# Designing an antibody Fv against a Bacteroidota monooxygenase

The target is antibiotic biosynthesis monooxygenase from Bacteroidota.

Target sequence (residues named without a prefix): MITRIVKLSIKAENKQEFIALFLNYKNKIILSEGCLSVELLQDKQDENTFFTYSKWENNEALENYRSSELFAIIWPKVKLLFNLKAQAWTVSKLESAKNIQSP

Starting Fv (heavy chain H: and light chain L:, each numbered sequentially): VH: EVQLVESGGGLVQPGGSLRLSCAASGFTSNDQPVHWVRQAPGKGLEWVGWIALLYPKTDYADSVKGRFTISADTSKNTAYLQMNSLRAEDTAVYYCARKDKVNDYWGQGTLVTVSS VL: DIQMTQSPSSLSASVGDRVTITCRASQDDLDQYAWYQQKPGKAPKLLIYSADNLQSGVPSRFSGSGSGTDFTLTISSLQPEDFATYYCQQQDGFAWTFGQGTKVEIK

The predicted pose of the binder on its target:
């Protein structure tokens, strides 16, 4: 399982359009083979800074999505809304702790 | 076996028209677009355009925009490149290409010669 | 439109040499980058996808690296079958853009 984090700096006038794009496409993205979850996060201090946080079974699943027709439709629309260039990381979970353990 | 086969190339006069076909077989996904790429004799690869199979979307290189049209018939697993108002500089081997997951597949190419 | 500038346009090398080919994209917008090999009369063959992922069945002497707008294909020890033309490519799912190619010739 891998995690893809994309930092997005959105122009102030484009925030609502960006959120609407995510709402419109999140349910199609989750149906991509090997997509486990997709979330939109917003910085508490800079409301123009967003992150997409997604989990994928493996790198192949992520790269299949990134080369798909769906991505080709979404990503150019998102790029039009940018204040700054996007940044991204693909990471693996090394360690974790939970406050409550299941039996 | 996954395969792409181009056909329809040949000799055509300047100002003429030609339609190329890209027949696909063995693909396990339909969420990847079909691309057309050409290569003039002794030259590099030039992207021509693409068509989405699930969504009604196409795009073209500036060099062919307005003259070429890409279409697909999903019931026949075939994409088409309609070339109109052909010019000598359109002379090339034309490839179609498509991914199936991370693997990309290319046809063998079909030669189009635009000459008087 | 995205532009891909590839360097050098050609090079001469001997078997066993380390070969490096570079590519510069005009934009860095998280688009996929690939490297292709092409021999005369053949369709291009994918070597590297997503900048640094080796395609299945490609020898490990091929590697990709880079970040932002600058990308590199390296052949660690050139073999006789590696004399070919190499293309970088940006795979923005809207459009593909190829570099102009690098011909690798025997010295």
């Amino acid at each position: 399982m891998i995690t893809r984090i994309v930092k997005l700096s959105i122009k102030a006038e484009n925030k609502q359009e960006f959120i609407a794009l995510f709402l419109n496409y999140k349910n199609k993205i989750i149906l991509s083979e090997g997509c486990l979850s997709v979330e939109l996060l917003q910085d508490k201090q800079d409301e123009n800074t967003f992150f997409t946080y997604s989990k994928w079974e493996n790198n192949e699943a992520l790269e299949n999505y990134r080369s798909s027709e769906l991505f080709a439709i979404i990503w150019p629309k998102v790029k039009l809304l940018f204040n700054l260039k996007a940044q991204a990381w693909t990471v693996s979970k090394l360690e974790s702790a939970k406050n409550i353990q299941s039996p | 076996e996954v395969q792409l086969v181009e056909s329809g190339g040949g000799l055509v006069q300047p100002g003429g028209s030609l339609r190329l076909s890209c027949a696909a077989s063995g693909f396990t996904s339909n969420d990847q677009p079909v691309h057309w790429v050409r290569q003039a004799p002794g030259k590099g690869l030039e992207w021509v355009g693409w068509i989405a199979l699930l969504y009604p979307k196409t795009d073209y290189a500036d060099s062919v925009k307005g003259r070429f049209t890409i279409s697909a018939d999903t019931s026949k697993n075939t994409a088409y490149l309609q070339m109109n108002s052909l010019r000598a500089e359109d002379t090339a081997v034309y490839y179609c290409a498509r991914k199936d997951k991370v693997n990309d597949y290319w046809g063998q190419g079909t030669l189009v010669t635009v000459s008087s | 439109d995205i532009q891909m500038t590839q360097s050098p346009s050609s090079l001469s090398a001997s078997v066993g040499d380390r070969v490096t080919i570079t590519c510069r994209a005009s934009q860095d917008d998280l688009d996929q980058y690939a490297w292709y090999q092409q021999k005369p009369g053949k369709a291009p063959k994918l070597l590297i996808y997503s900048a640094d992922n080796l395609q299945s069945g490609v020898p490990s002497r091929f590697s990709g690296s880079g970040s932002g707008t600058d990308f590199t294909l390296t052949i660690s020890s050139l073999q006789p079958e590696d004399f070919a033309t190499y293309y970088c490519q940006q795979q923005d799912g809207f459009a593909w853009t190829f570099g102009q190619g690098t011909k690798v010739e025997i010295k």

All structures and binding effects described here are computed, not measured.

## 1. H:Tyr55→Trp

Q: What does H:Tyr55→Trp do in CDR-H2?

A: It is predicted to destabilize the complex, so the starting Fv remains the parent sequence. Tyrosine lies against Glu69, Leu70 and Ile73 on a target helix. Tryptophan keeps those contacts and also reaches Lys28, so the contacts alone do not explain the setback.

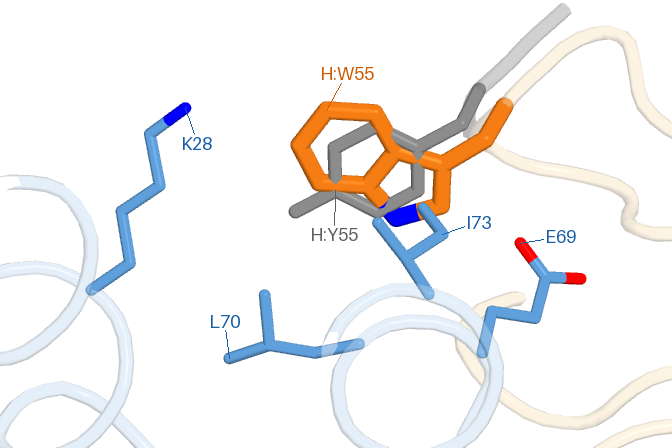
H:Tyr55→Trp beside Lys28, Glu69, Leu70 and Ile73, with the old side chain gray, the new one orange and target residues blue. The close-ups each come from a single predicted structure, whose polar contacts are dashed; only those that persist from model to model count as bonds in the text.

## 2. H:Leu53→Ile

Q: Does changing the branching with H:Leu53→Ile matter?

A: The replacement is predicted to be tolerated, but brings no gain and is not kept. Either residue hydrogen-bonds to Glu69 through the CDR-H2 backbone, which probably makes branching unimportant. Nearby, H:Tyr55 picks up Lys28.

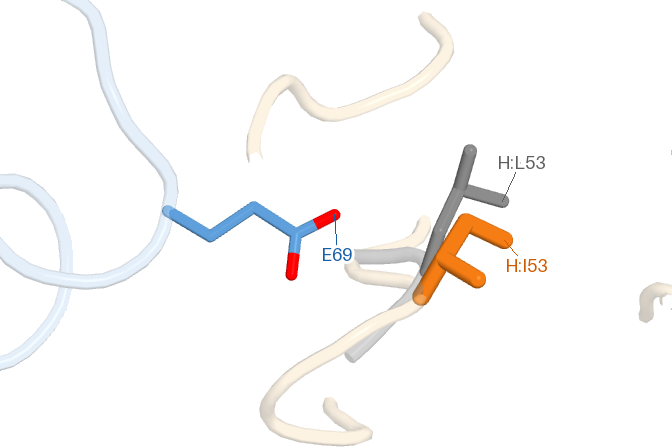
H:Leu53→Ile next to target Glu69.

## 3. L:Tyr49→Lys

Q: How does the framework replacement L:Tyr49→Lys fare?

A: It is predicted to be damaging and is dropped. Lysine rests against Glu63 as tyrosine does and adds a salt bridge to it, but L:Asn53 loses its hydrogen bond to Asn59. The charge pair may not repay that loss and the cost of desolvating lysine.

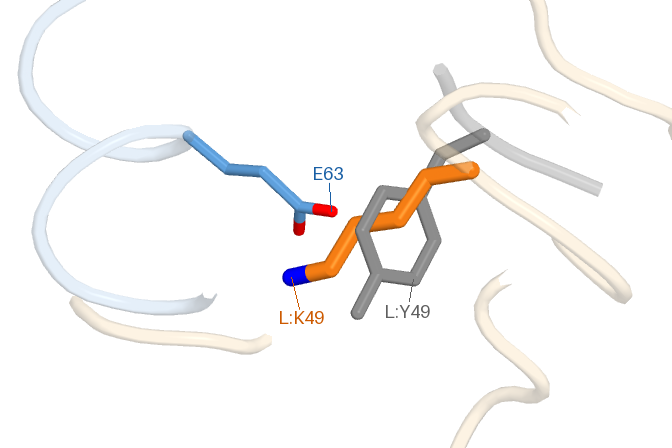
L:Tyr49→Lys next to target Glu63.

## 4. L:Phe94→Leu

Q: What follows from L:Phe94→Leu in CDR-L3?

A: Predicted stability is about the same, and the parent sequence stands. Phenylalanine touches Ala72 and Pro76, while leucine retains only Ala72. A smaller hydrophobic group appears sufficient here.

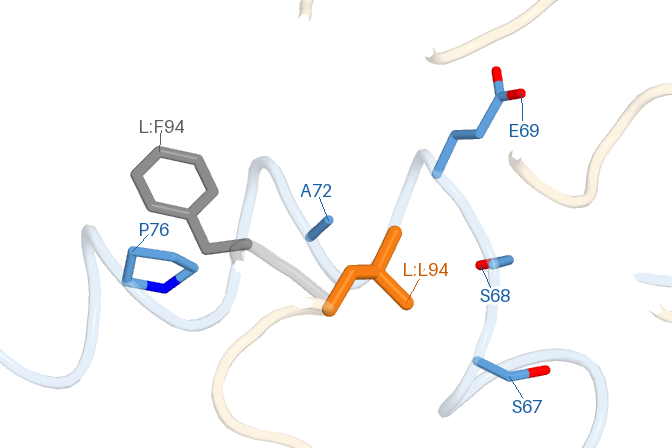
L:Phe94→Leu with target Ser67, Ser68, Glu69, Ala72 and Pro76.

## 5. L:Leu30→Gln

Q: What happens when L:Leu30→Gln puts an amide in CDR-L1?

A: The change is predicted to be severely damaging and is rejected. Leucine nestles against Trp75, Ala86, Gln87 and Ala88 while its backbone hydrogen-bonds to Arg66. The variant cannot be placed reliably on the target, plausibly because this largely nonpolar patch suits an amide poorly.

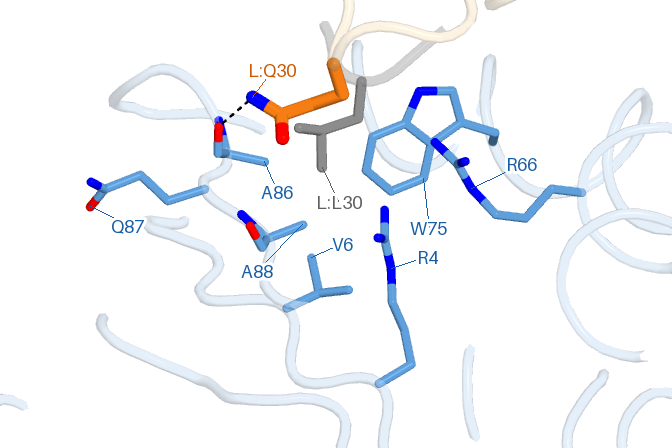
L:Leu30→Gln among target residues including Arg66, Trp75, Ala86, Gln87 and Ala88.

## 6. L:Ser50→Asn

Q: What is the effect of L:Ser50→Asn in CDR-L2?

A: Asparagine is predicted to destabilize the complex, so serine stays. Both touch and hydrogen-bond to Glu63, and asparagine also bonds to Arg66. These contacts leave the decline unexplained, but show that an added hydrogen bond need not improve a design.

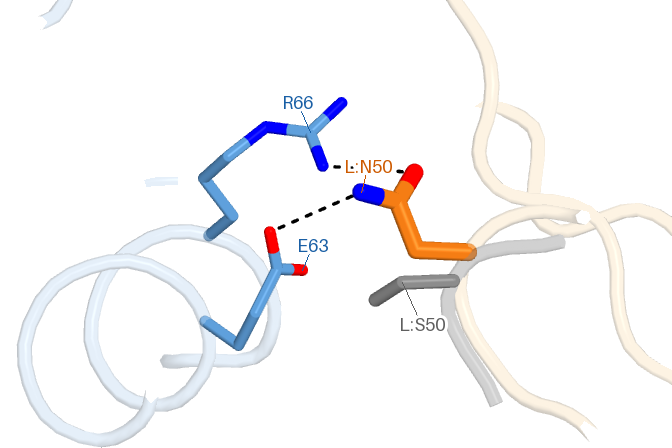
L:Ser50→Asn beside target Glu63 and Arg66.

## 7. L:Gln32→Thr

Q: How does CDR-L1 respond to L:Gln32→Thr?

A: The replacement is predicted to be neutral and is not adopted. Glutamine leans on Arg66, whereas the shorter threonine only grazes it and Glu63. The packing of L:Ser50 on Glu63 and the bond from L:Asn53 to Asn59 also disappear, apparently at little cost.

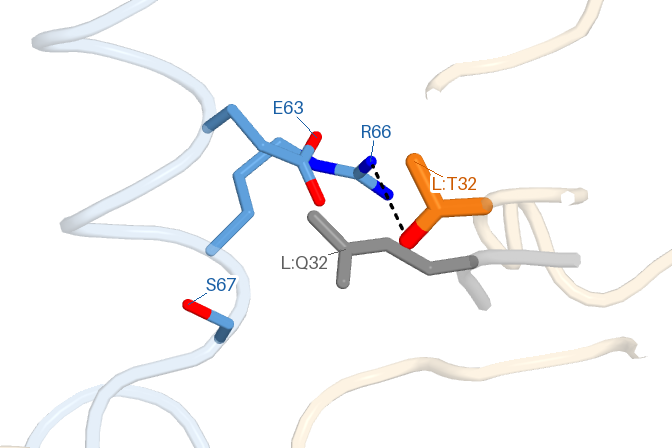
L:Gln32→Thr near target Glu63, Arg66 and Ser67.

## 8. H:Ala52→Lys

Q: What comes of H:Ala52→Lys in CDR-H2?

A: It is predicted to destabilize the complex greatly and is discarded. Alanine sits against Glu69, and no dependable binding arrangement emerges with lysine. Although the charges are complementary, there is probably too little room where the loop's backbone holds Glu69.

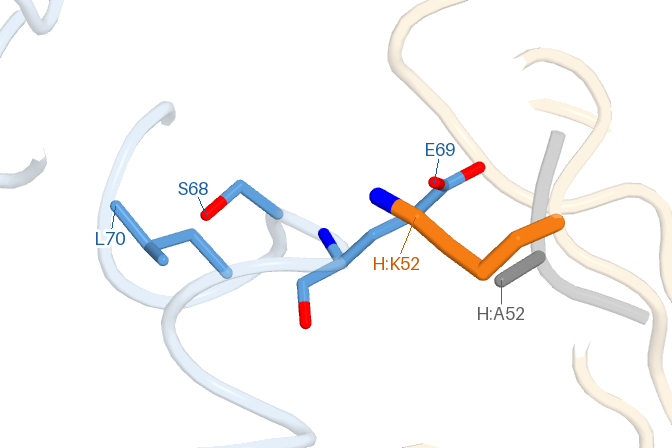
H:Ala52→Lys overlaid on the parent pose, with target Ser68, Glu69 and Leu70.

## 9. L:Tyr49→Leu

Q: How does L:Tyr49→Leu compare with the parent sequence?

A: Leucine is predicted to be tolerated, though it is not carried forward. This framework position and L:Ser50 stop packing against Glu63, and L:Asn53 releases Asn59, while H:Lys57 gains contact with Ile73. The ring seems dispensable, suggesting that lysine's earlier penalty has more to do with its charge.

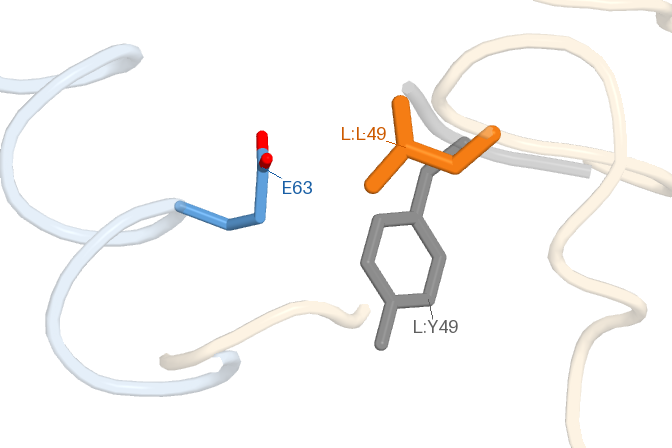
L:Tyr49→Leu near target Glu63.

## 10. H:Asp31→Gly

Q: What does removing a CDR-H1 side chain with H:Asp31→Gly do?

A: Little change in stability is predicted, and aspartate stays. The hydrogen bond to Glu69 runs from backbone to backbone, so glycine makes it too, which likely explains the tolerance.

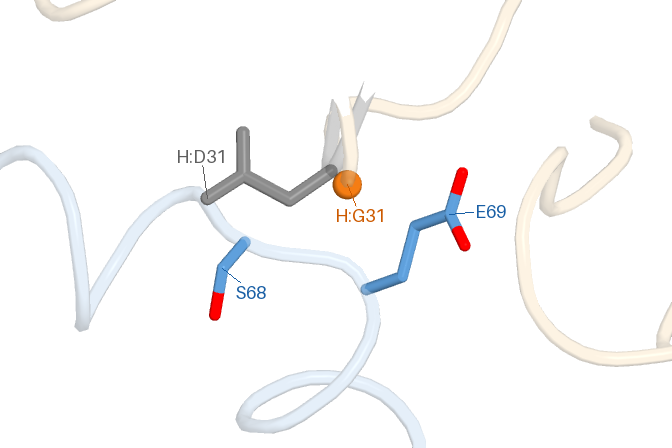
H:Asp31→Gly beside target Ser68 and Glu69.

## 11. H:Gln32→His

Q: What about H:Gln32→His, one position along?

A: It is predicted to stabilize the complex and enters the parent sequence. Histidine preserves glutamine's hydrogen bonds to Ser67 and the Asn64 backbone, adds bonding to the Asn64 side chain, and settles against Ser67 and Ser68. H:Val102 also gains contact with Glu63. A rigid, polar ring may suit this surface because it can pack and hydrogen-bond at once.

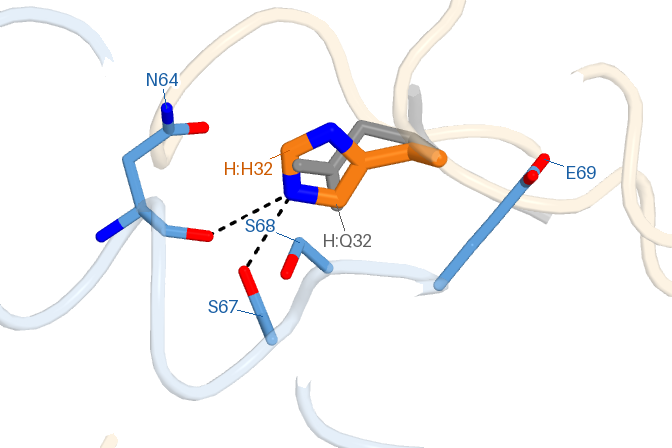
H:Gln32→His with target Asn64, Ser67, Ser68 and Glu69.

## 12. L:Gly93→Asp

Q: How does adding a charge to CDR-L3 with L:Gly93→Asp turn out?

A: The replacement is predicted to be advantageous and joins H:His32 in the parent sequence. Glycine only skims Ala72 and Pro76, while aspartate rests on Pro76 and forms a salt bridge with Lys79. That lysine already pairs with L:Asp29 and L:Asp92, so the new acid plausibly reinforces the cluster. Elsewhere, H:Val102 gains Asn64 and L:Phe94 gains Phe71.

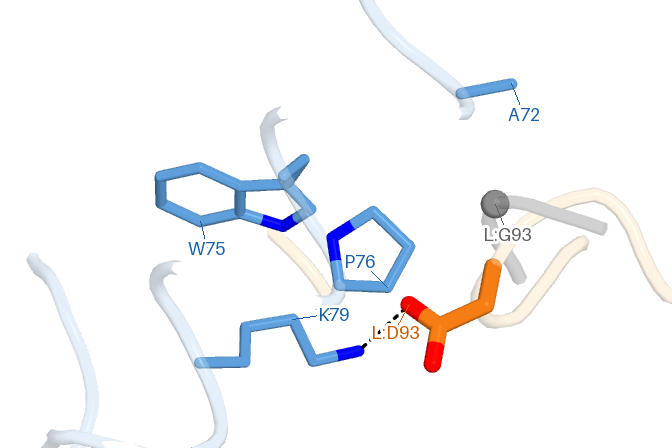
L:Gly93→Asp with target Ala72, Trp75, Pro76 and Lys79.

## 13. H:Leu54→Gly

Q: What does H:Leu54→Gly do in CDR-H2?

A: Glycine is predicted to be highly damaging, so leucine is retained. The backbone hydrogen bond to Glu69 vanishes and the binder shifts, with H:Pro33 losing Glu69, H:Tyr55 losing Leu70 and H:Val102 losing Glu63. Glycine's flexibility may undo the loop shape that presents the backbone to the target.

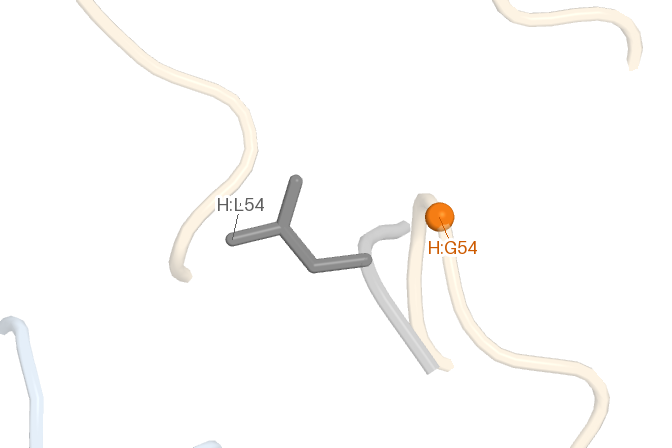
H:Leu54→Gly, with the parent binder overlaid on the variant's pose and no target residues drawn.

## 14. L:Asp29→Ile

Q: What results from L:Asp29→Ile in CDR-L1?

A: A less stable complex is predicted, and the replacement is set aside. Aspartate hydrogen-bonds to Trp75 and pairs with Lys79, whereas isoleucine finds no lasting partner. L:Leu30 also loses Arg66, Trp75 and Ala88. New salt bridges from L:Asp31 to Arg4 and Arg66, and a hydrogen bond from L:Ser50 to Arg66, apparently fail to compensate.

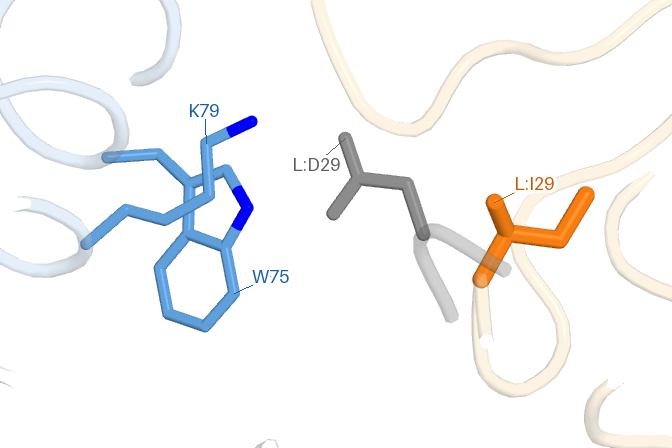
L:Asp29→Ile beside target Trp75 and Lys79.

## 15. H:Pro33→Tyr

Q: How does H:Pro33→Tyr fare in CDR-H1?

A: It is predicted to destabilize the complex sharply and is not kept. Proline lies against Glu69, but the tyrosine variant has no trustworthy placement. The large ring may crowd the target helix, or the loop may depend on proline's rigidity.

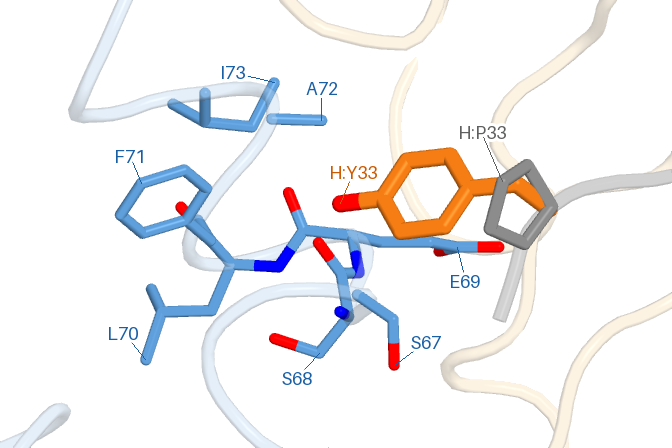
H:Pro33→Tyr overlaid on the parent pose, along target Ser67 through Ile73.

## 16. L:Asp93→Lys

Q: What happens when L:Asp93→Lys reverses a CDR-L3 charge?

A: The reversal is predicted to be damaging, leaving the parent sequence unchanged. Contact with Pro76 survives, but the salt bridge to Lys79 is lost, and the like charges may repel.

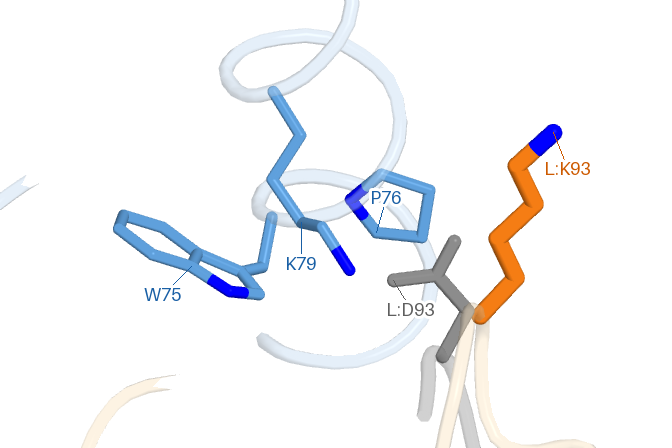
L:Asp93→Lys with target Trp75, Pro76 and Lys79.

## 17. L:Asp93→Glu

Q: And what of L:Asp93→Glu, which lengthens the acid?

A: Glutamate is predicted to destabilize the complex, so aspartate remains. Both touch Pro76 and pair with Lys79, so the contacts offer no explanation. The longer side chain may cost more to hold in place.

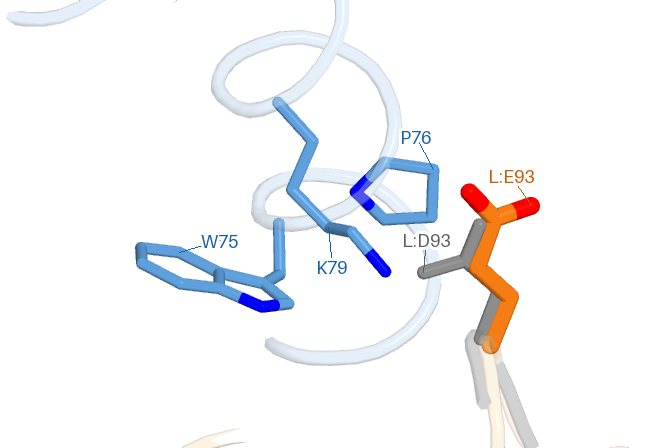
L:Asp93→Glu with target Trp75, Pro76 and Lys79.

## 18. H:Ala52→Val

Q: What is the effect of H:Ala52→Val in CDR-H2?

A: Valine is predicted to be severely damaging and is rejected. Alanine fits against Glu69, while this variant yields no reliable model of the complex. Since charged lysine and nonpolar valine both fare badly, size is the likely constraint.

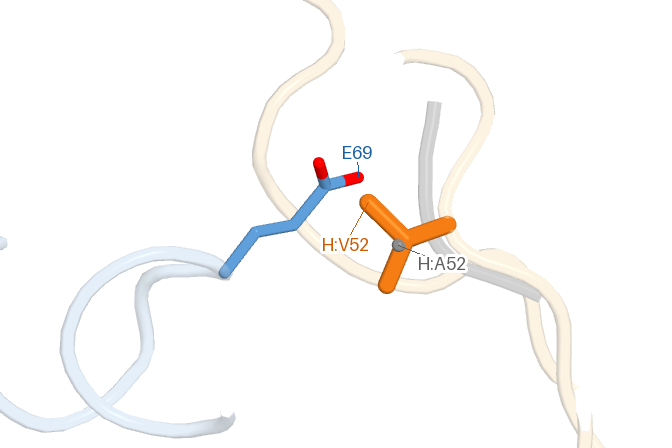
H:Ala52→Val overlaid on the parent pose, beside target Glu69.

## The resulting design

The best design carries H:Gln32→His and L:Gly93→Asp. It is predicted to form a far more stable complex than the starting Fv, with moderate confidence in the modelled interface.

Final sequence: VH: EVQLVESGGGLVQPGGSLRLSCAASGFTSNDHPVHWVRQAPGKGLEWVGWIALLYPKTDYADSVKGRFTISADTSKNTAYLQMNSLRAEDTAVYYCARKDKVNDYWGQGTLVTVSS VL: DIQMTQSPSSLSASVGDRVTITCRASQDDLDQYAWYQQKPGKAPKLLIYSADNLQSGVPSRFSGSGSGTDFTLTISSLQPEDFATYYCQQQDDFAWTFGQGTKVEIK

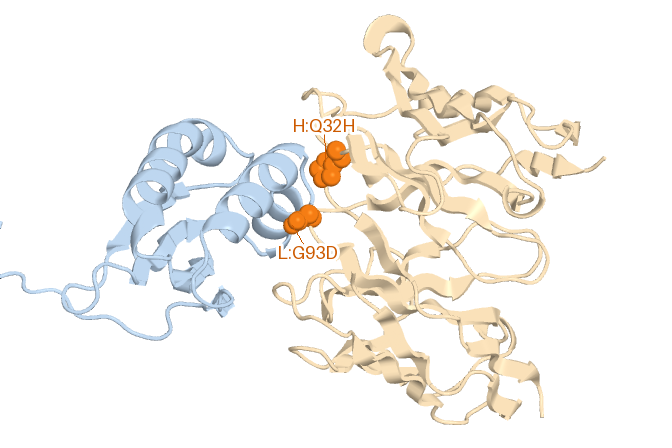
The whole final complex, with the target pale blue, the binder pale orange, and the side chains of H:His32 and L:Asp93 as orange spheres.

## What this target wants from a binder

Around target Glu69, the predictions favor a close fit, with backbone hydrogen bonds from H:Asp31, H:Leu53 and H:Leu54 and compact side chains at H:Pro33 and H:Ala52. Alongside, they prefer the polar ring of H:His32 against Asn64, Ser67 and Ser68, and H:Tyr55 over the larger tryptophan.

On the light chain, they favor hydrophobic L:Leu30 against Trp75 and Ala86 through Ala88, and small, polar L:Ser50 at Glu63. Target Lys79 is met by L:Asp29, L:Asp92 and L:Asp93, with the shorter acid preferred at the last of these. There is some latitude in the side chains of H:Asp31, H:Leu53, L:Gln32, L:Tyr49 and L:Phe94.

The predictions argue most strongly against enlarging H:Pro33 or H:Ala52, replacing H:Leu54 with glycine, or making L:Leu30 polar. They also disfavor removing the acids L:Asp29 and L:Asp93, or putting lysine in place of L:Tyr49. An extra contact alone is no assurance of better predicted binding.